Mutating a minibinder against a DUF968 protein

Target, a DUF968 domain-containing protein from Enterobacterales: MVKGIITLVGDEAPLAGFMLRPKLQRWESTTYLRWVKTQPCSACGNPADDPHHIINAGLGLGGIGTKTHDLFVIPLCRRCHDELHRDVGGWEQRNGSQLVLLVQFLNRALGIGAIVKA

Starting binder, 93 residues: MKEEIKAGLQRFADENGDRLSYETAEKGEVAFFIFTYDDIDVIFLIDGDLANMIPLKQDSPDEPDSFTIVDAIRVSSAEEAVQAMKDVIAENQ

This is the structural model for those sequences.
Amino acid sequence: MVKGIITLVGDEAPLAGFMLRPKLQRWESTTYLRWVKTQPCSACGNPADDPHHIINAGLGLGGIGTKTHDLFVIPLCRRCHDELHRDVGGWEQRNGSQLVLLVQFLNRALGIGAIVKA
Amino acid sequence: MKEEIKAGLQRFADENGDRLSYETAEKGEVAFFIFTYDDIDVIFLIDGDLANMIPLKQDSPDEPDSFTIVDAIRVSSAEEAVQAMKDVIAENQ
Repeated sequence: MVKGIITLVGDEAPLAGFMLRPKLQRWESTTYLRWVKTQPCSACGNPADDPHHIINAGLGLGGIGTKTHDLFVIPLCRRCHDELHRDVGGWEQRNGSQLVLLVQFLNRALGIGAIVKA
Repeated sequence: MKEEIKAGLQRFADENGDRLSYETAEKGEVAFFIFTYDDIDVIFLIDGDLANMIPLKQDSPDEPDSFTIVDAIRVSSAEEAVQAMKDVIAENQ
């Protein structure tokens, strides 16, 4: 069973006494990303090389220069990852939506205990 | 079930906008919601009839690399999803 310890980096508490609602917090975990790389490529099933942060999914999370949520990754082999970056639309047409693949991957991670209950 | 839960969660977030922030994305039968209240992220994964809620709470400010998933729960209605979120928020204050 993979441990459910997940890293949160760069989060700062709001100032006491003056409360603007914090924007969606960024979640980062190198332990989780390391585990993701051990899983089959979500597109082709070959061994993965990269944790790929989904892009253009409408979550308002930037992908350029920031890795804003490490939970929002799918495992991809280098070839599939390169193909995705060349043509996101065509890739999704052939392999399925990144959002769908992400939700399916996360539900499986829950089912096998990679994301553990408290 | 997706549209019911989505609508309920959106209404709940809108009614509590000063205390909750959220992001959502959807495609086909899949929806993905992330809500943030203080140091708690609550994630809903909805795929047709399957809906899971994953609350994430940082274990300690002194251990920024440590995080506990608090009671990942399957939900089956808008009422259950909203109540589950309220329960997580209440238990972690």

The site combines a largely hydrophobic helical surface, including target L59, L99, V103, L106, N107 and L110, with loops carrying target L24, W27 and F72. The binder lays its five strands against it. All structures and binding outcomes here are computed predictions, not measurements. Mutations are always in the binder, and target residues are marked as such.

1. What does L20->Q + K27->I + F67->S do to the starting design? Loop residue L20 has no steady contact, K27 rests on target S97, and F67 packs against target I6 and W27 while pairing backbones with the former.

Result: The variant is predicted to bind worse, and no reliable pose emerges. Losing the aromatic ring beside target W27 is a plausible cause, though the mutations cannot be separated.

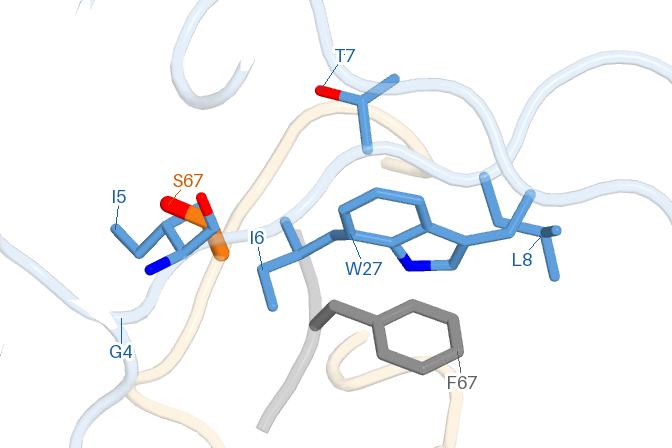
F67->S overlaid on the earlier pose near target I6 and W27, with the old side chain gray, the new one orange and target residues blue. Each close-up shows one of several predicted models, with close polar atoms joined by dashes; the text goes by what most predictions agree on, which may be fewer bonds.

2. How does D18->E + E26->F + A72->Y fare? D18 and E26 graze target R21 and L99, respectively, while A72 on strand 5 sits against target L110.

Result: The set is predicted to be strongly deleterious, leaving the binder's placement uncertain. Tyrosine may be too large for the space alanine occupied.

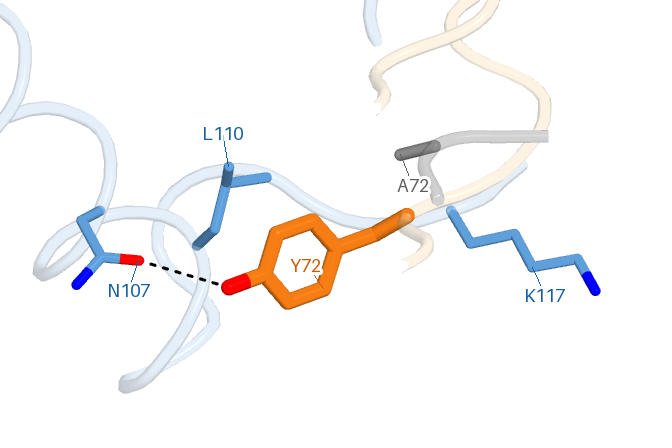
A72->Y with target N107, L110 and K117.

3. L45 on strand 3 contacts target L106 and N107, and L56 on strand 4 contacts target W27. What follows from L45->I + L56->A?

Result: This design is predicted to bind far more weakly and has no dependable pose. Isoleucine branches closer to the backbone and alanine has less reach, so either could spoil the hydrophobic fit.

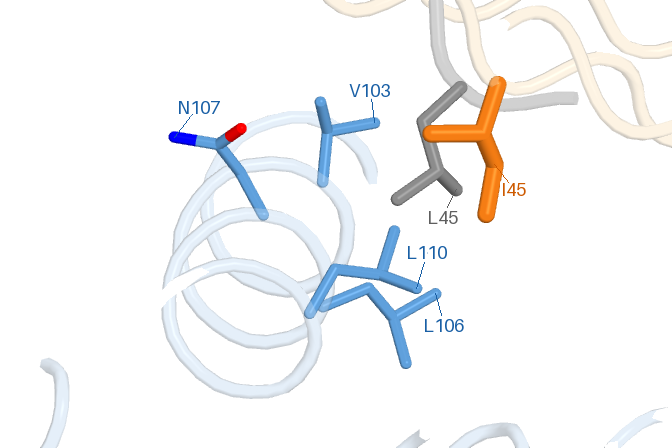
L45->I with target V103, L106, N107 and L110.

4. D41 on strand 3 only brushes target L24 and H69. What is the effect of D41->Q alone?

Result: It is predicted to improve binding, and the variant becomes the running best. Q41 hydrogen-bonds to target H69, probably helped by its longer, neutral side chain. The pose shifts: binder F67 gains target Q25 and R26, while binder A25 and L45 lose their packing against target L99 and N107, respectively.

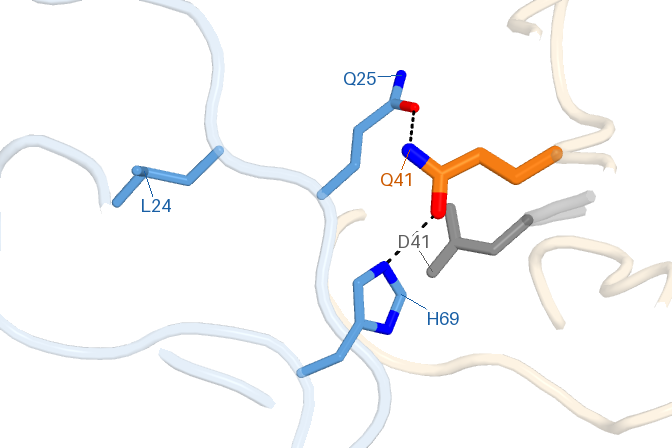
D41->Q with target L24, Q25 and H69.

5. K27 on strand 1 now touches target S97 and V100, and Q41 bonds to target H69. What happens with K27->E + Q41->G?

Result: The pair is predicted to impair binding severely, with no clear pose. Glycine cannot supply glutamine's side-chain hydrogen bond, a likely cost, although this round does not isolate it from the charge reversal.

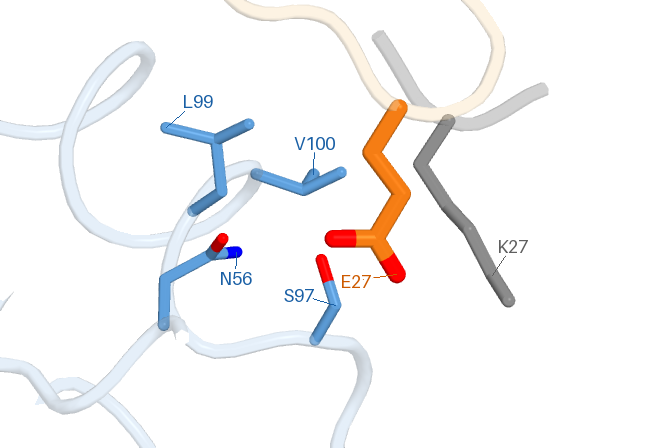
K27->E with target S97, L99 and V100.

6. What about E23->F + Q41->D + D65->Y? E23 skims target L59 and G60, Q41 bonds to target H69, and loop residue D65 lies near the like-charged target D11.

Result: The variant is predicted to bind much worse and cannot be placed reliably. Restoring D41 undoes the gain of round 4, which probably explains part of the drop.

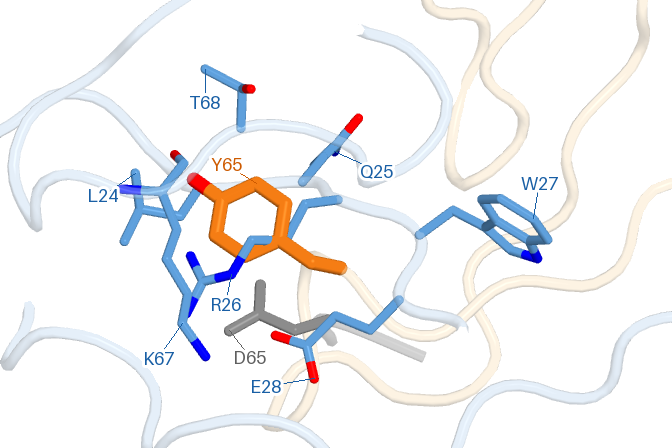
D65->Y overlaid on the earlier pose, with target Q25, R26, W27 and E28.

7. F32 on strand 2 nestles among target F72, L99 and V103, while loop residue D59 has no steady partner. How does F32->W + D59->Y compare?

Result: Much weaker binding is predicted, without a trustworthy pose. Tryptophan's double ring may overfill this hydrophobic patch.

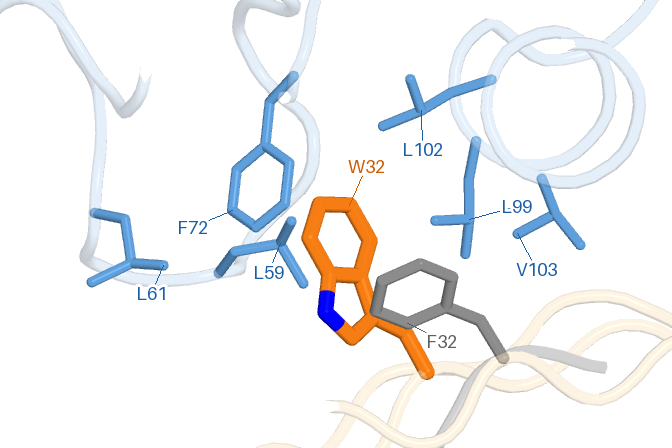
F32->W with target L59, F72, L99 and V103.

8. What do the loop mutations G17->P + D65->G bring? G17 makes no lasting contact, and D65 remains close to the negative charge of target D11.

Result: They are predicted to be beneficial, and both are carried forward. G65 lightly touches target R26, W27 and E28, while P17 still has no partner. Removing the carboxylate may relieve repulsion, though proline could also help by stiffening its loop.

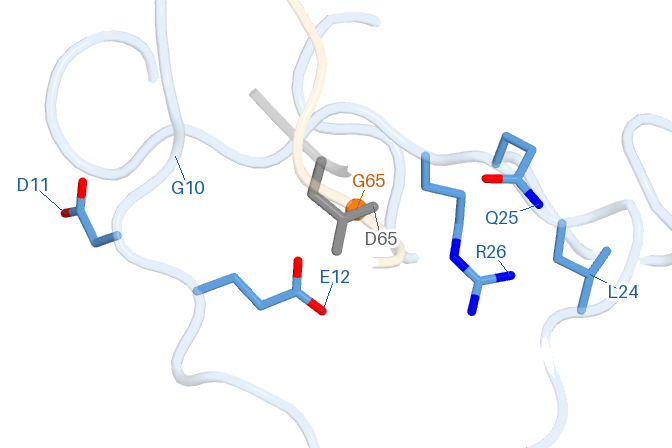
D65->G with target D11, E12 and R26.

9. A31 grazes target V103, D59 has no steady contact, and I69 on strand 5 leans on target W27. What does A31->M + D59->F + I69->L do?

Result: The design is predicted to bind more weakly. M31 and F59 add no contacts, and L69 only brushes target I115, K117 and A118. In the shifted pose, binder Q41 gains target L24, but binder Q41 and Q58 lose hydrogen bonds to target Q25. These changes together may loosen the hold on that loop.

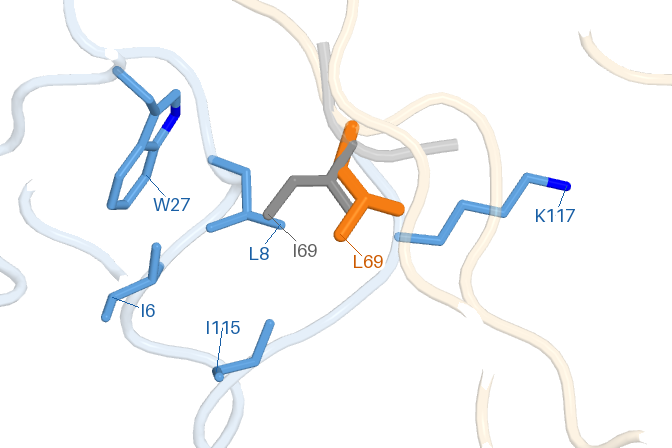
I69->L with target W27, I115 and K117.

10. What is expected from L50->M + A72->S? L50 on strand 4 lies against target N107, and A72 now only skims target L110.

Result: The pair is predicted to be neutral and is not kept. M50 has no steady contact, and S72 still skims target L110. Binder I69 gains target I115, while binder F32 loses target V103 and binder Q58 its bond to target Q25. The lost contacts may be minor or offset by the gain.

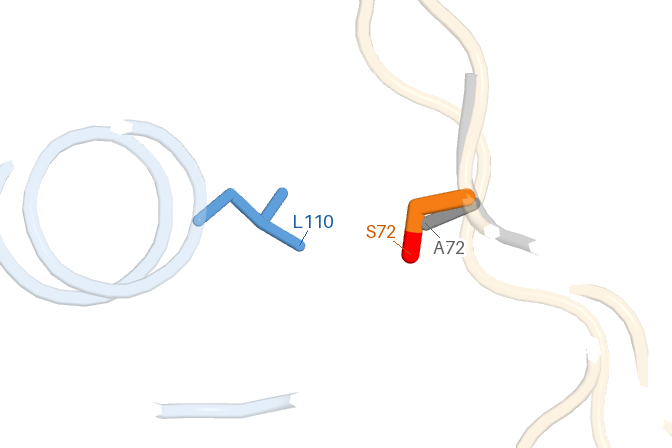
A72->S with target L110.

11. Q41 packs against target Q25 and hydrogen-bonds to its backbone, while G65 brushes target R26, W27 and E28. How does Q41->E + G65->Y turn out?

Result: It is predicted to impair binding. The pose shifts, Y65 meets target R26, and binder Q58 loses its bond to target Q25. E41 still touches target Q25 but bonds to target H69 instead. Glutamate lacks glutamine's hydrogen-bond donor and tyrosine restricts the loop more than glycine, so either may contribute.

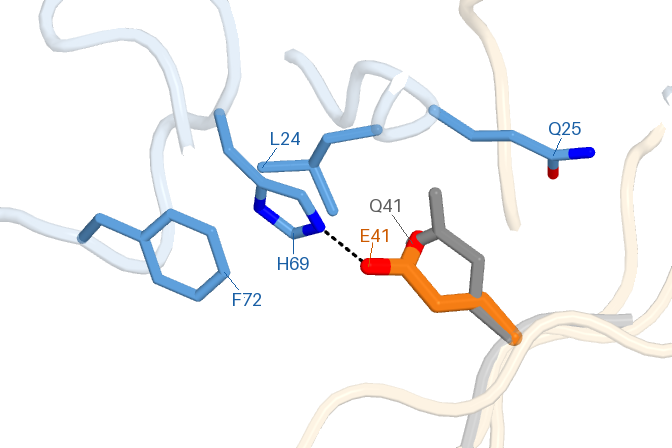
Q41->E with target L24, Q25 and H69, the old binder overlaid on the new pose.

12. What comes of E23->Q + Q41->H + L56->F? E23 contacts target G60, Q41 bonds to the backbone of target Q25, and L56 rests on target W27 and L71.

Result: The set is predicted to be highly deleterious, and its pose is unresolved. Rigid rings may fit poorly where glutamine and leucine sat.

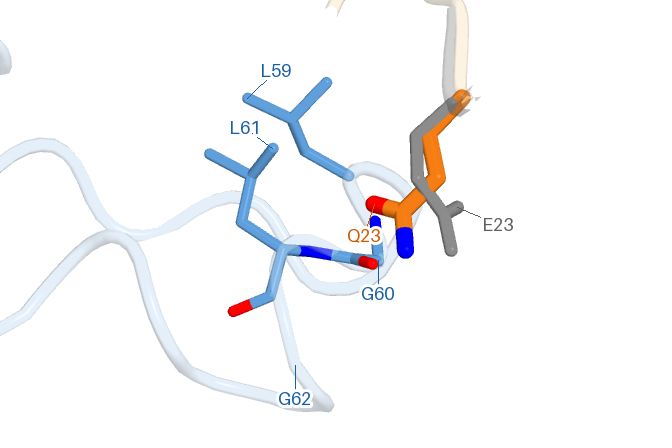
E23->Q overlaid on the earlier pose, with target L59 and G60.

13. L45 lies against target V103 and L106, while V70 on strand 5 has no steady contact. What does L45->S + V70->I change?

Result: This variant is predicted to bind far worse. S45 hydrogen-bonds to target N107, and I70 grazes target K117. As the pose shifts, binder F32 gains target L106 and binder Q58 loses its bond to target Q25. The new polar contact probably cannot repay the loss of leucine's hydrophobic packing.

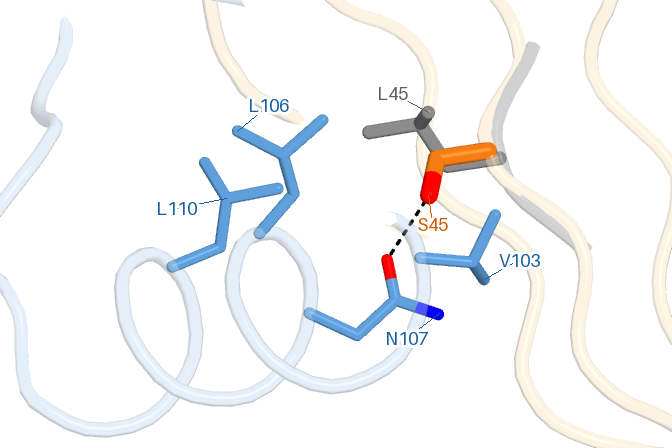
L45->S with target V103, L106 and N107.

14. How does F32->L + S76->N fare? F32 touches target L59, F72, L99 and V103, and loop residue S76 has no regular partner.

Result: The design is predicted to bind more tightly and becomes the running best. L32 keeps the same partners, N76 gains none, and binder Q58 loses its bond to target Q25. The contacts do not explain the gain, though the smaller leucine may fit more easily.

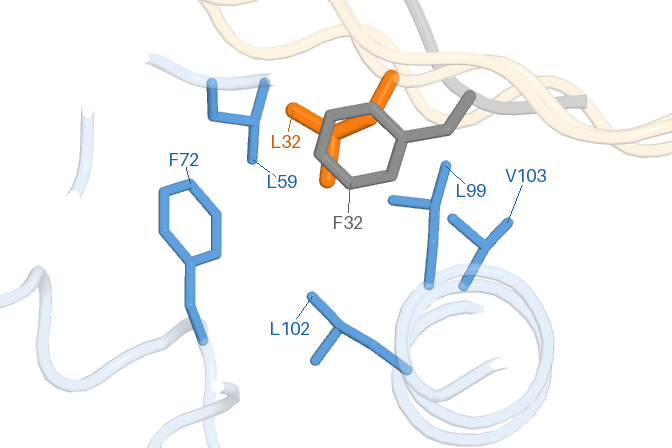
F32->L with target L59, F72, L99 and V103.

15. L32 contacts target L59, F72, L99 and V103, its strand neighbor I34 contacts target L24 and F72, and P64 brushes target Q25 and R26. What follows from L32->F + I34->K + P64->L?

Result: Predicted binding is about the same, so the running best stands. F32 keeps leucine's partners, K34 retains only target F72, and L64 has no steady contact. The shifted binder loses hydrogen bonds to target Q25 and E28, perhaps offset by new contacts from binder V30, L45 and L56 to target L99, N107 and H69, respectively.

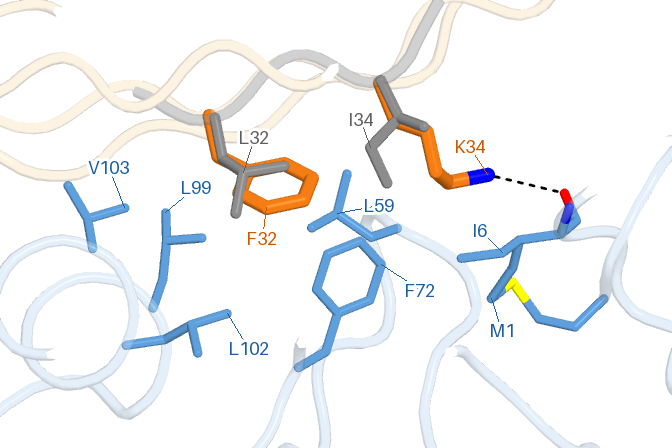
L32->F + I34->K with target L59, F72, L99 and V103.

16. What is the effect of E23->F + K27->E + P55->A? On strand 1, E23 touches target L59 and K27 touches target S97 and V100, while P55 on strand 4 has no steady contact.

Result: The variant is predicted to bind better, and all three mutations are kept. F23 spreads across target R21, P22, L24 and L59, and E27 hydrogen-bonds to target S97 while retaining target V100. Elsewhere the binder gains packing with target L99, I115 and V116 and loses some contact with target W27. An aromatic ring likely suits the mostly nonpolar patch at position 23 better than a carboxylate. E27 and F23 also appeared in rounds 5 and 6, where companion mutations, including the loss of Q41, may have masked any benefit.

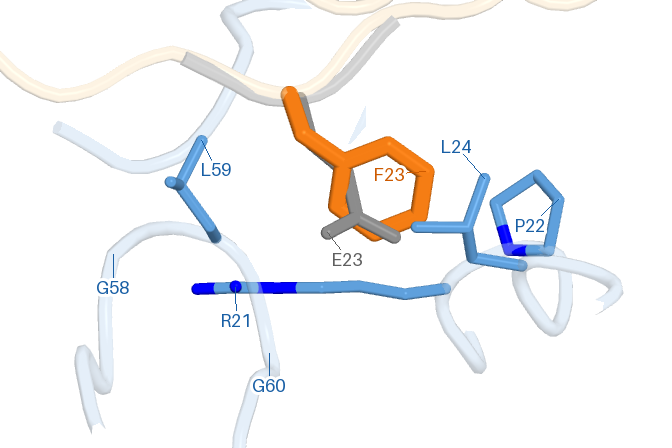
E23->F with target R21, P22, L24 and L59.

17. K6 in helix 1 has no lasting contact, and D71 on strand 5 grazes target K117. What does K6->Q + D71->S do?

Result: The pair is predicted to be neutral and is not adopted. The contacts are unchanged, suggesting that neither side chain contributes much to the interface.

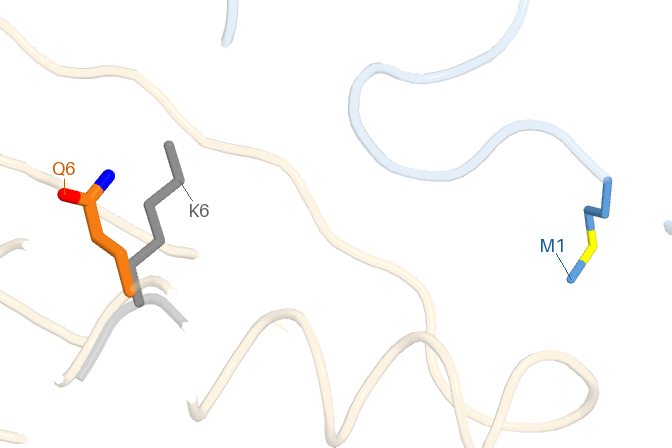
K6->Q with target M1.

18. What happens with N52->F + L56->M + D71->N? N52 on strand 4 hydrogen-bonds to target N107 and touches target L110, while L56 and D71 skim target H69 and K117, respectively.

Result: The set is predicted to impair binding greatly. F52 lies against target L106, N107 and L110, M56 meets target W27 and H69, and N71 still skims target K117. Binder I54 loses target I115. Covering the amide of target N107 while removing its hydrogen-bond partner may outweigh the added packing, though M56 could share the blame.

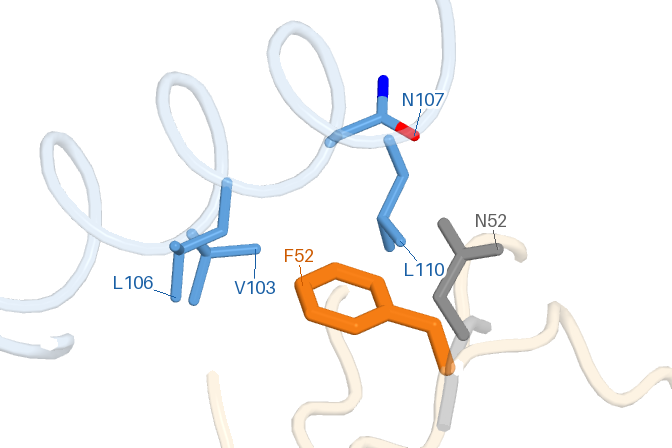
N52->F with target L106, N107 and L110.

The overall best design comes from round 16 and is predicted to bind far better than the start, with a confidently modelled interface. It carries G17->P + E23->F + K27->E + F32->L + D41->Q + P55->A + D65->G + S76->N.

Final sequence: MKEEIKAGLQRFADENPDRLSYFTAEEGEVALFIFTYDDIQVIFLIDGDLANMIALKQDSPDEPGSFTIVDAIRVNSAEEAVQAMKDVIAENQ

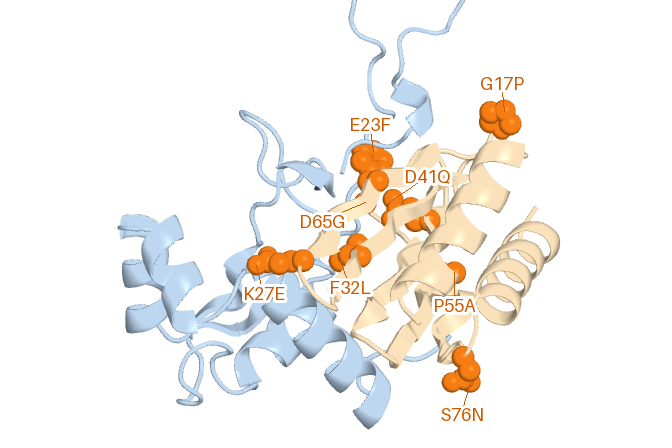
The final complex, with the target pale blue, the binder pale orange and side chains that differ from the start as orange spheres.

The predictions favor a hydrophobic binder face, with V30, L32, I34, I43, L45 and I54 covering the target's helices and target F72. At its edges they favor aromatic rings: binder F23 by target P22 and L24, and binder F67 by target W27.

They also favor well-placed polar partners: binder Q41 for target Q25 and H69, binder N52 for target N107, and binder E27 for target S97. A small, uncharged residue appears to suit binder position 65, where glycine pairs backbones with target E28, as binder I69 does with target A118. Only Q41 was tested alone, so the other preferences are less certain.

In the binder, the predictions argue against replacing Q41, L45 or L56, removing the amide at 52 or the ring at 67, adding bulk such as tryptophan at 32 or tyrosine at 72, and leaving a negative charge near target D11.